# Mutating a minibinder against a GNAT acetyltransferase

The target is an acetyltransferase (GNAT) domain-containing protein from Bacillaceae.

Target sequence: MVEIKSAKVENYRIITELYEELIKEICEKTNTELNLPAKSQSLELCKQYLESETYKFFVAEIETEIVGFISVCSSYSLYAGGEFGVIQEFFVRPSYRSLKIGSMLLAKANEYGKQVGWKRLEVATPPLPQFDKSFVFYKNNGFIDGEGRKMKLEI

Starting binder: MFLVKLFDDDFGGSDDEVLGSFEVTEEEFKEYAEKYGLDYEKYTRLEIMYEYLKQNGFTDYVFSIEELN

The predicted pose of the binder on its target:
């Protein structure tokens, strides 16, 4: 039995742990090393985001164990027609996949976006082909492949 | 030559359970693109295979494509 809940501040440790597992999966599948903040810094940021409600987090729980999460935040653009949601992190522990937990988390984020008045949800997938399955998952859930490429500049 | 692997439709899909797999040639990708009105030079193999599987009723799956050498 899977329950989808809004995260509470008390969840910051488990959410950070899941985030670290997501990063590890991305690094392993892409055969890369990312220079990321230390775990203590990530813990502090996650707690701050939950306290300030800067991001909105939803968690998936099975028998009191949190096994996945999705995080979303607002963004704004003229091309989107106003406020829209951005999926920032989305992860389900591998041993709990194939239970439709991802679809349930996404549905909750979509429901939340409708309540806040978001025009759409956007996400940048991890690299392809290593994350083909995630791309297909989004397509199956009605996402349309956007045009353009996300580029970064460190400042 | 490419290997397509099918998994249950969930986020990430279970790496432990491949539900099925099949091989696809570059020429077959071109044929699928033409059949479904997709410009082969504009669409990725992933997008072409997505349309192929959708049109053939495989809508409850996620999949991956691996190039075989």
């Amino acid at each position: 039995m899977v329950e989808i809940k809004s995260a509470k501040v008390e969840n910051y440790r488990i959410i950070t742990e899941l985030y670290e597992e997501l990063i590890k999966e991305i690094c392993e599948k892409t055969n890369t090393e990312l220079n990321l903040p230390a775990k203590s810094q990530s813990l502090e940021l996650c707690k701050q985001y939950l306290e300030s409600e800067t991001y909105k987090f939803f968690v998936a729980e099975i028998e009191t164990e949190i096994v996945g999460f999705i995080s979303v935040c607002s963004s704004y653009s003229l091309y989107a027609g106003g406020e829209f949601g951005v999926i920032q992190e989305f992860f389900v522990r591998p041993s709990y996949r194939s239970l439709k937990i991802g679809s349930m988390l996404l549905a909750k984020a979509n429901e939340y976006g409708k309540q806040v008045g978001w025009k759409r949800l956007e996400v940048a997938t991890p690299p392809l082909p290593q994350f083909d399955k995630s791309f297909v998952f989004y397509k199956n859930n009605g996402f349309i492949d956007g045009e353009g490429r996300k580029m970064k500049l460190e400042i | 030559m490419f290997l397509v692997k099918l998994f249950d439709d969930d986020f990430g899909g279970s790496d432990d359970e491949v539900l099925g797999s099949f091989e696809v040639t570059e020429e077959e990708f071109k044929e699928y693109a033409e059949k479904y009105g997709l410009d082969y030079e504009k669409y990725t193999r992933l997008e072409i295979m997505y349309e192929y599987l959708k049109q053939n009723g495989f809508t409850d799956y996620v999949f991956s494509i691996e190039e075989l050498n």

All structures and binding changes described here are computational predictions, not laboratory observations.

## Step 1: Glutamate in place of Gly12

Glutamate in place of Gly12 is predicted to leave the binder holding the target more tightly. The glycine, in a binder loop, offers only a backbone hydrogen bond to target Lys133. Glutamate keeps it and reaches further across the target, forming a salt bridge with Lys29, hydrogen bonding to Ser134 and resting against Arg97 and Phe131. Binder Asp10 also gains hydrogen bonds to target Ile101 and Ser103.

These gains apparently outweigh the nearby negative charge of target Glu25. This design becomes the incumbent, the best so far and the base for further mutations.

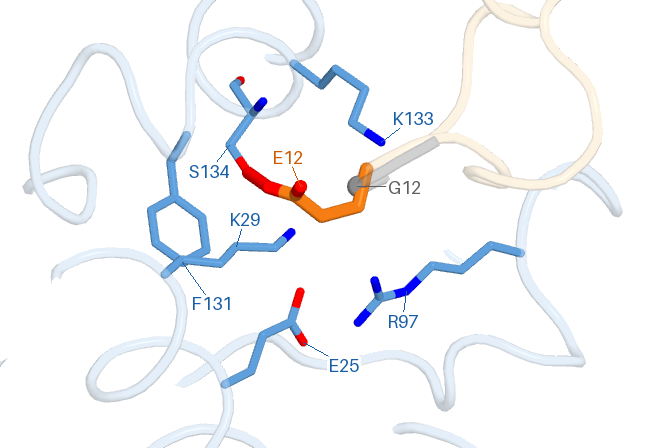
Glutamate (orange) in place of Gly12 (gray), with target residues including Glu25, Lys29 and Ser134 in blue. In every panel, a dashed line is a polar contact in that particular model; only those that persist from model to model count as bonds in the text.

## Step 2: Asparagine in place of Asp9, tyrosine in place of Phe11

The computed outcome of asparagine in place of Asp9 and tyrosine in place of Phe11 is improved engagement of the target. Loop position 9 keeps its contacts with target Lys100 and Asn140. The ring at 11 stays against target Phe90, trades Phe137 and Tyr138 for Phe91, Val92 and Arg97, and now hydrogen bonds to the Phe90 backbone. The new hydroxyl is a plausible contributor, but neither mutation is tested alone. Both join the incumbent.

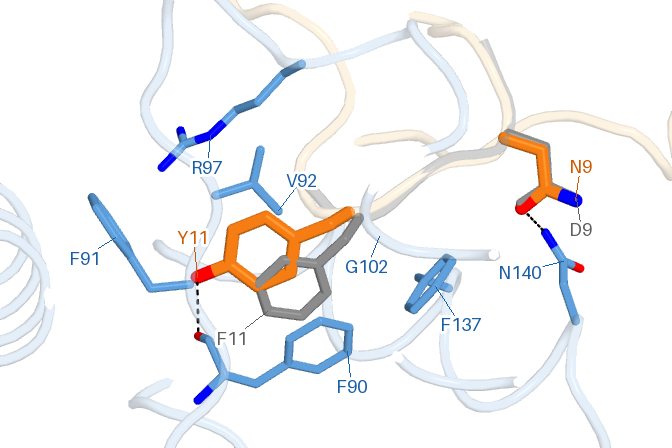
Tyrosine in place of Phe11 and asparagine in place of Asp9, with target Phe90, Phe91, Val92, Arg97 and Asn140.

## Step 3: Lysine in place of Leu46

What lysine in place of Leu46 produces in the model is much weaker binding. Leucine, in the binder's second helix, lies against target Asp132 and Phe135. Lysine touches both and adds a salt bridge to Asp132, but binder Ile65 loses its backbone hydrogen bond to that residue. The charge pair seems a poor trade for a snug hydrophobic fit, and the incumbent stands.

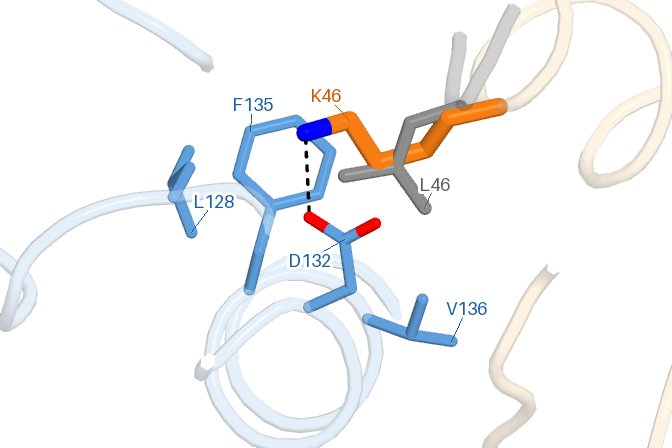
Lysine in place of Leu46, with target Asp132 and Phe135.

## Step 4: Aspartate in place of Ser14, glutamine in place of Phe63

Aspartate in place of Ser14, with glutamine in place of Phe63, is expected to leave the binder attached far less tightly. In the incumbent, the backbone of loop residue Ser14 hydrogen bonds to target Ser98, and Phe63, on the third strand, leans on target Val136. The variant cannot be placed reliably, so its contacts offer no explanation. Neither mutation is kept.

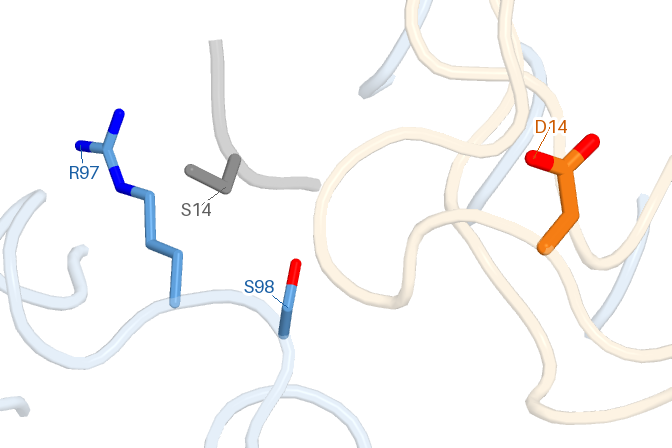
Aspartate in place of Ser14, with the variant laid onto the incumbent's pose beside target Arg97 and Ser98.

## Step 5: Glycine in place of Phe7

The predicted outcome of glycine in place of Phe7 is a large loss of engagement. Phe7, on the binder's first strand, rests against target Lys133, and the variant's position on the target is uncertain. Glycine removes the ring and tends to destabilize strands, so either effect could be responsible. Phe7 stays.

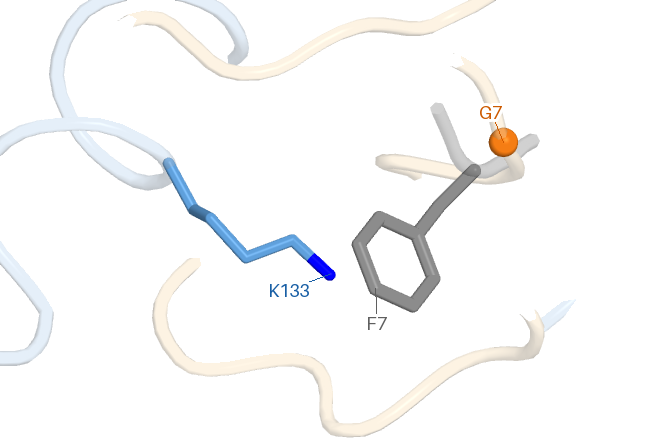
Glycine in place of Phe7, with target Lys133.

## Step 6: Tyrosine in place of Leu46 and of Phe63

What tyrosine in place of both Leu46 and Phe63 produces is much weaker predicted binding. Position 46 still meets target Asp132 and Phe135, and position 63 still meets Val136. However, binder Tyr50 loses its contact with target Val136 and its hydrogen bond to Asn140. The added bulk may displace this neighbor, though the mutations cannot be judged separately. Both are dropped.

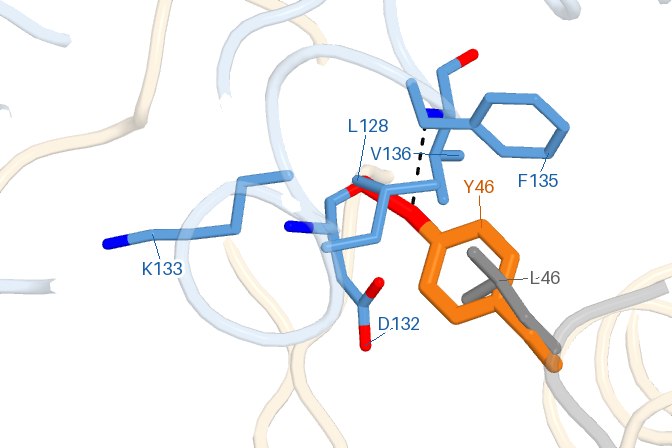
Tyrosine in place of Leu46, with target Asp132, Phe135 and Val136.

## Step 7: Aspartate in place of Glu12

In the model, aspartate in place of Glu12 leaves the binder holding on less tightly. Aspartate forms a salt bridge with target Arg97 but gives up Lys29, Phe131, Lys133 and Ser134 while remaining near Glu25. Binder Tyr11 also shifts toward target Phe137 and Tyr138. Since the charge is unchanged, glutamate's longer reach probably matters, and the incumbent retains it.

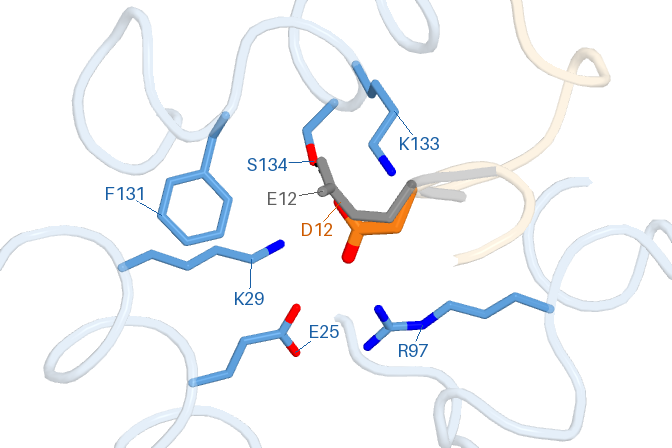
Aspartate in place of Glu12, with target Glu25, Lys29, Arg97 and Ser134.

## Step 8: Tryptophan in place of Ser64

For engagement of the target, the computed outcome of tryptophan in place of Ser64 is a large loss. This third-strand serine only grazes target Asp132 and Lys133. Tryptophan presses against Asp132, but binder Ile65 loses its backbone hydrogen bond there, as in step 3. The large ring may push the strand out of position, and it is not kept.

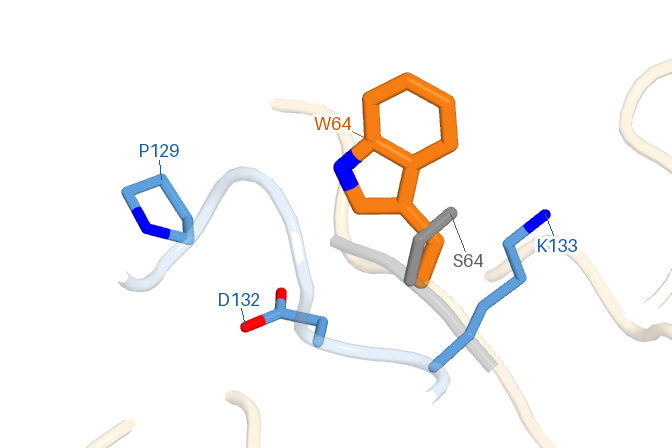
Tryptophan in place of Ser64, with target Pro129, Asp132 and Lys133.

## Step 9: Phenylalanine in place of Tyr61

What phenylalanine in place of Tyr61 produces is essentially unaltered predicted binding. With either residue, this third-strand position hydrogen bonds to target Asn140 through its backbone, which may be why the hydroxyl is dispensable. The incumbent keeps tyrosine.

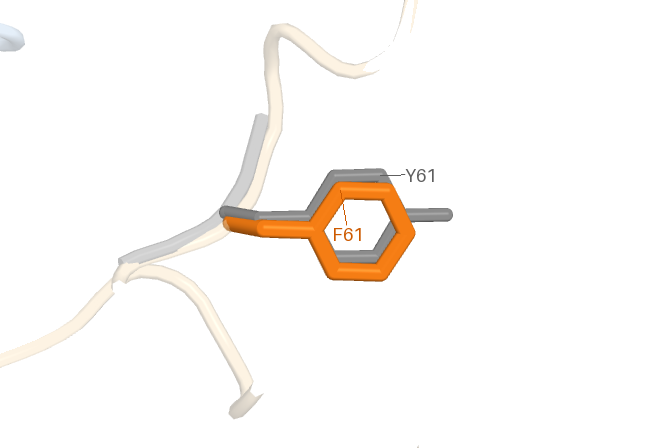
Phenylalanine in place of Tyr61, with no target residue near enough to draw.

## Step 10: Asparagine in place of Ser14

Asparagine in place of Ser14 is expected to tighten the binder's hold. The backbone hydrogen bond to target Ser98 persists, and the longer side chain now lies against Arg97. Binder Asp15 also no longer sits close to the like charge of target Glu25. Added packing and reduced repulsion may both help, and Asn14 enters the incumbent.

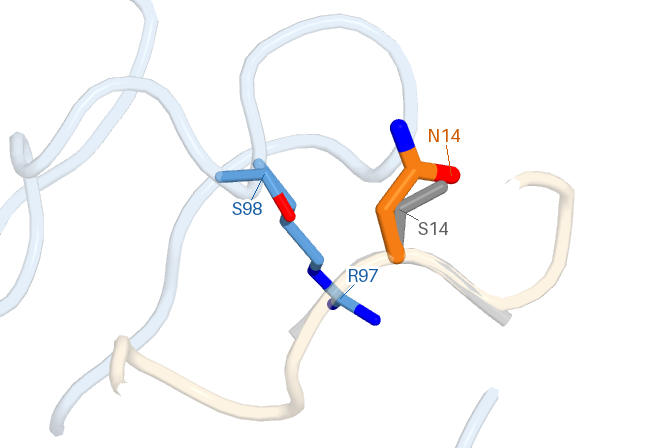
Asparagine in place of Ser14, with target Arg97 and Ser98.

## Step 11: Leucine in place of Tyr61, valine in place of Phe63

The modelled outcome of leucine in place of Tyr61 and valine in place of Phe63 is a loss of engagement. Position 61 keeps its backbone bond to target Asn140, but valine only brushes target Val136, where the phenylalanine packed. That thinner contact is a possible cause, though it is not isolated. A new salt bridge from binder Asp60 to target Lys100 does not rescue the pair, which is discarded.

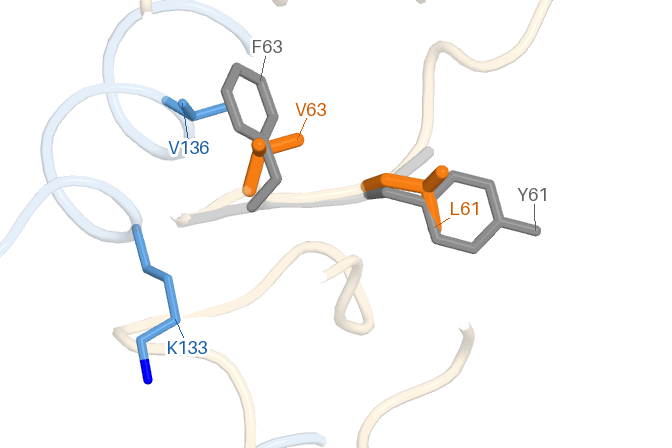
Valine in place of Phe63 and leucine in place of Tyr61, with target Lys133 and Val136.

## Step 12: Serine in place of Val62

What serine in place of Val62 produces is far weaker computed binding. Valine, on the third strand, nestles against target Lys133, Val136 and Phe137. Serine hydrogen bonds to the Lys133 backbone but keeps only the packing with Val136. A small polar group apparently covers this greasy patch poorly, so valine remains.

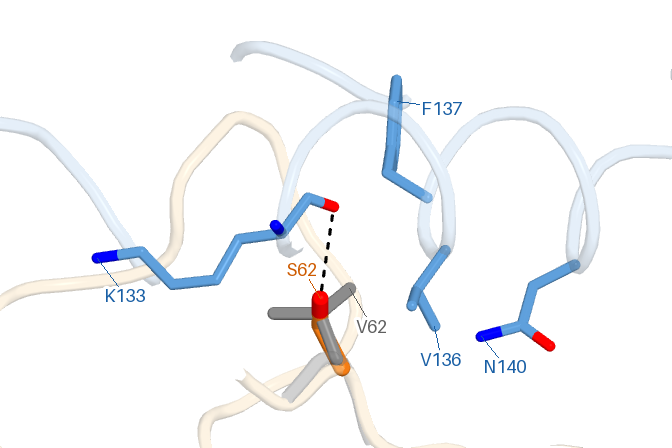
Serine in place of Val62, with target Lys133, Val136 and Phe137.

## Step 13: Methionine in place of Tyr11, histidine in place of Ile65

Methionine in place of Tyr11, with histidine in place of Ile65, is predicted to loosen the binder's hold. Methionine touches target Phe90, Ser134 and Phe137, but loses tyrosine's hydrogen bond and its contacts with Phe91, Val92 and Arg97. On the third strand, histidine bonds to target Asp132 through its side chain, where isoleucine used its backbone. Either change could be costly, and neither is carried forward.

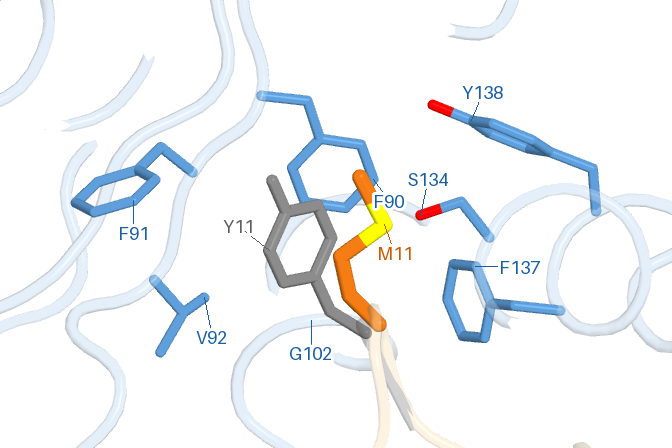
Methionine in place of Tyr11, with target Phe90, Phe91, Val92, Ser134 and Phe137.

## Step 14: Methionine in place of Val62

The expected outcome of methionine in place of Val62 is a large loss of engagement. Like valine, it meets target Lys133, Val136 and Phe137, yet binder Glu12 and Asn14 lose their packing against target Lys133 and Arg97, respectively. Together with step 12, this suggests that the site needs a compact shape as well as hydrophobicity. The incumbent is unchanged.

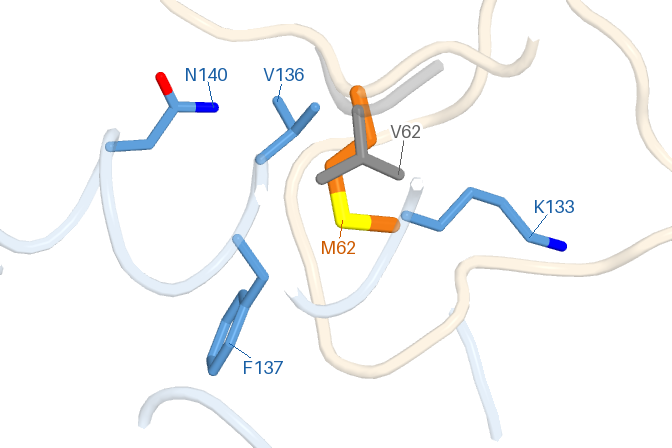
Methionine in place of Val62, with target Lys133, Val136 and Phe137.

## Step 15: Isoleucine in place of Phe7, lysine in place of Glu12

What isoleucine in place of Phe7 and lysine in place of Glu12 produce is much weaker predicted binding. Both original residues touch target Lys133, but the variant yields no trustworthy arrangement for comparison. A positive charge near target Lys29 and Arg97 could be repelled, and losing the ring may also hurt. Both mutations are set aside.

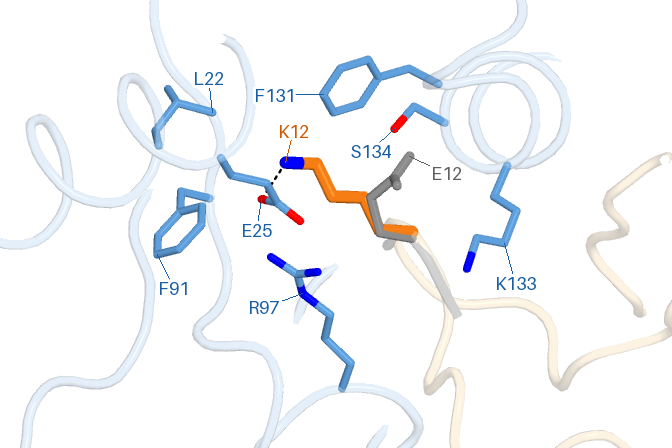
Lysine in place of Glu12, with target Glu25, Arg97, Lys133 and Ser134.

## Step 16: Glycine in place of Phe7, asparagine in place of Glu12

Glycine in place of Phe7, with asparagine in place of Glu12, is computed to leave the binder bound far less tightly. Position 7 loses steady contact with target Lys133. Neutral asparagine retains a hydrogen bond to target Ser134 but none of glutamate's packing or its salt bridge. Glycine alone is already damaging in step 5, so asparagine's share is unclear. The incumbent stands.

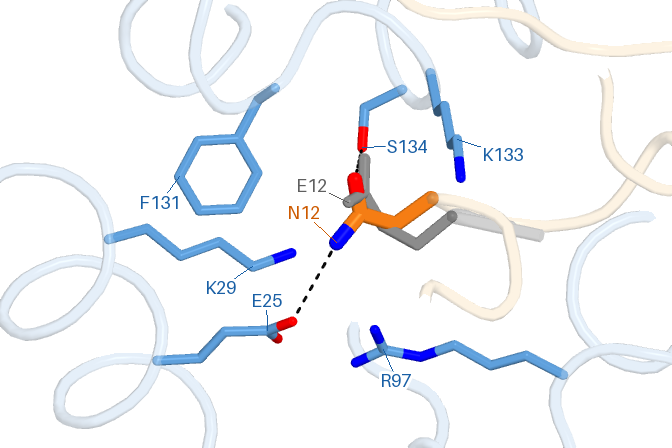
Asparagine in place of Glu12, with target Lys29, Lys133 and Ser134.

## Step 17: Leucine in place of Glu12, isoleucine in place of Tyr50

The predicted outcome of leucine in place of Glu12 and isoleucine in place of Tyr50 is reduced engagement. Leucine still lies against target Arg97 and Phe131 but forfeits the polar links to Lys29 and Ser134. Isoleucine, in the second helix, keeps target Val136 and Lys139 and adds Phe135, but loses the hydrogen bond to Asn140. Binder Tyr11 also loses its bond to target Phe90. Packing seemingly cannot replace these polar contacts, though each mutation's cost is unknown. Neither is kept.

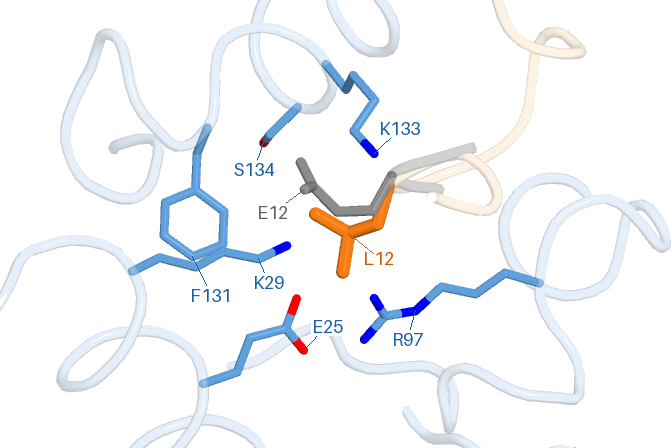
Leucine in place of Glu12, with target Lys29, Arg97, Phe131 and Ser134.

## The resulting design

The best design comes from step 10 and is predicted to bind far better than the start, with a confidently modelled interface. It carries asparagine in place of Asp9, tyrosine in place of Phe11, glutamate in place of Gly12 and asparagine in place of Ser14.

Final binder: MFLVKLFDNDYEGNDDEVLGSFEVTEEEFKEYAEKYGLDYEKYTRLEIMYEYLKQNGFTDYVFSIEELN

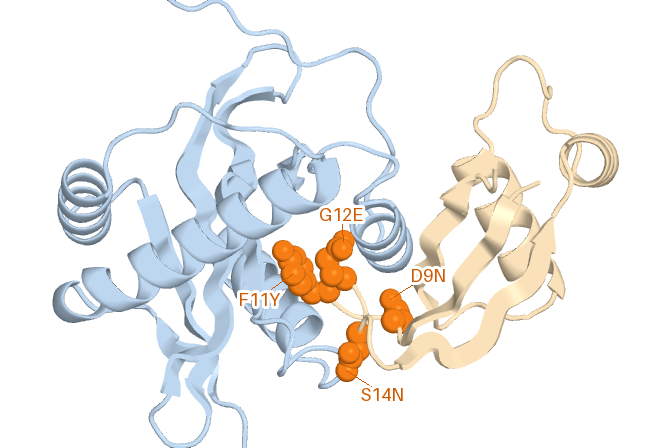
The whole final complex, with the target pale blue, the binder pale orange and the changed side chains as orange spheres.

## What this target wants from a binder

The predictions favor a binder loop that combines hydrogen bonding with packing. Position 12 does best with an acid long enough to reach target Lys29 and Ser134, and position 14 with asparagine against target Arg97. Tyrosine at 11, favored together with asparagine at 9, bonds to the backbone of target Phe90. Binder Asp10, never varied, bonds to the target backbone from Lys100 to Ser103.

Along the target helix from Asp132 to Asn140, the predictions favor the binder's original side chains: aromatic Phe7, hydrophobic Leu46, compact Val62 and small Ser64. Tyr50 and Phe63 also appear worth keeping, although they are changed only in pairs, while position 61 accepts phenylalanine as readily as tyrosine.

They disfavor shortening the acid at 12, stripping the ring from 7, putting lysine at 46, and using a polar or longer residue at 62 or a bulky one at 64. A new contact is best avoided when it costs the backbone hydrogen bond from binder Ile65 to target Asp132.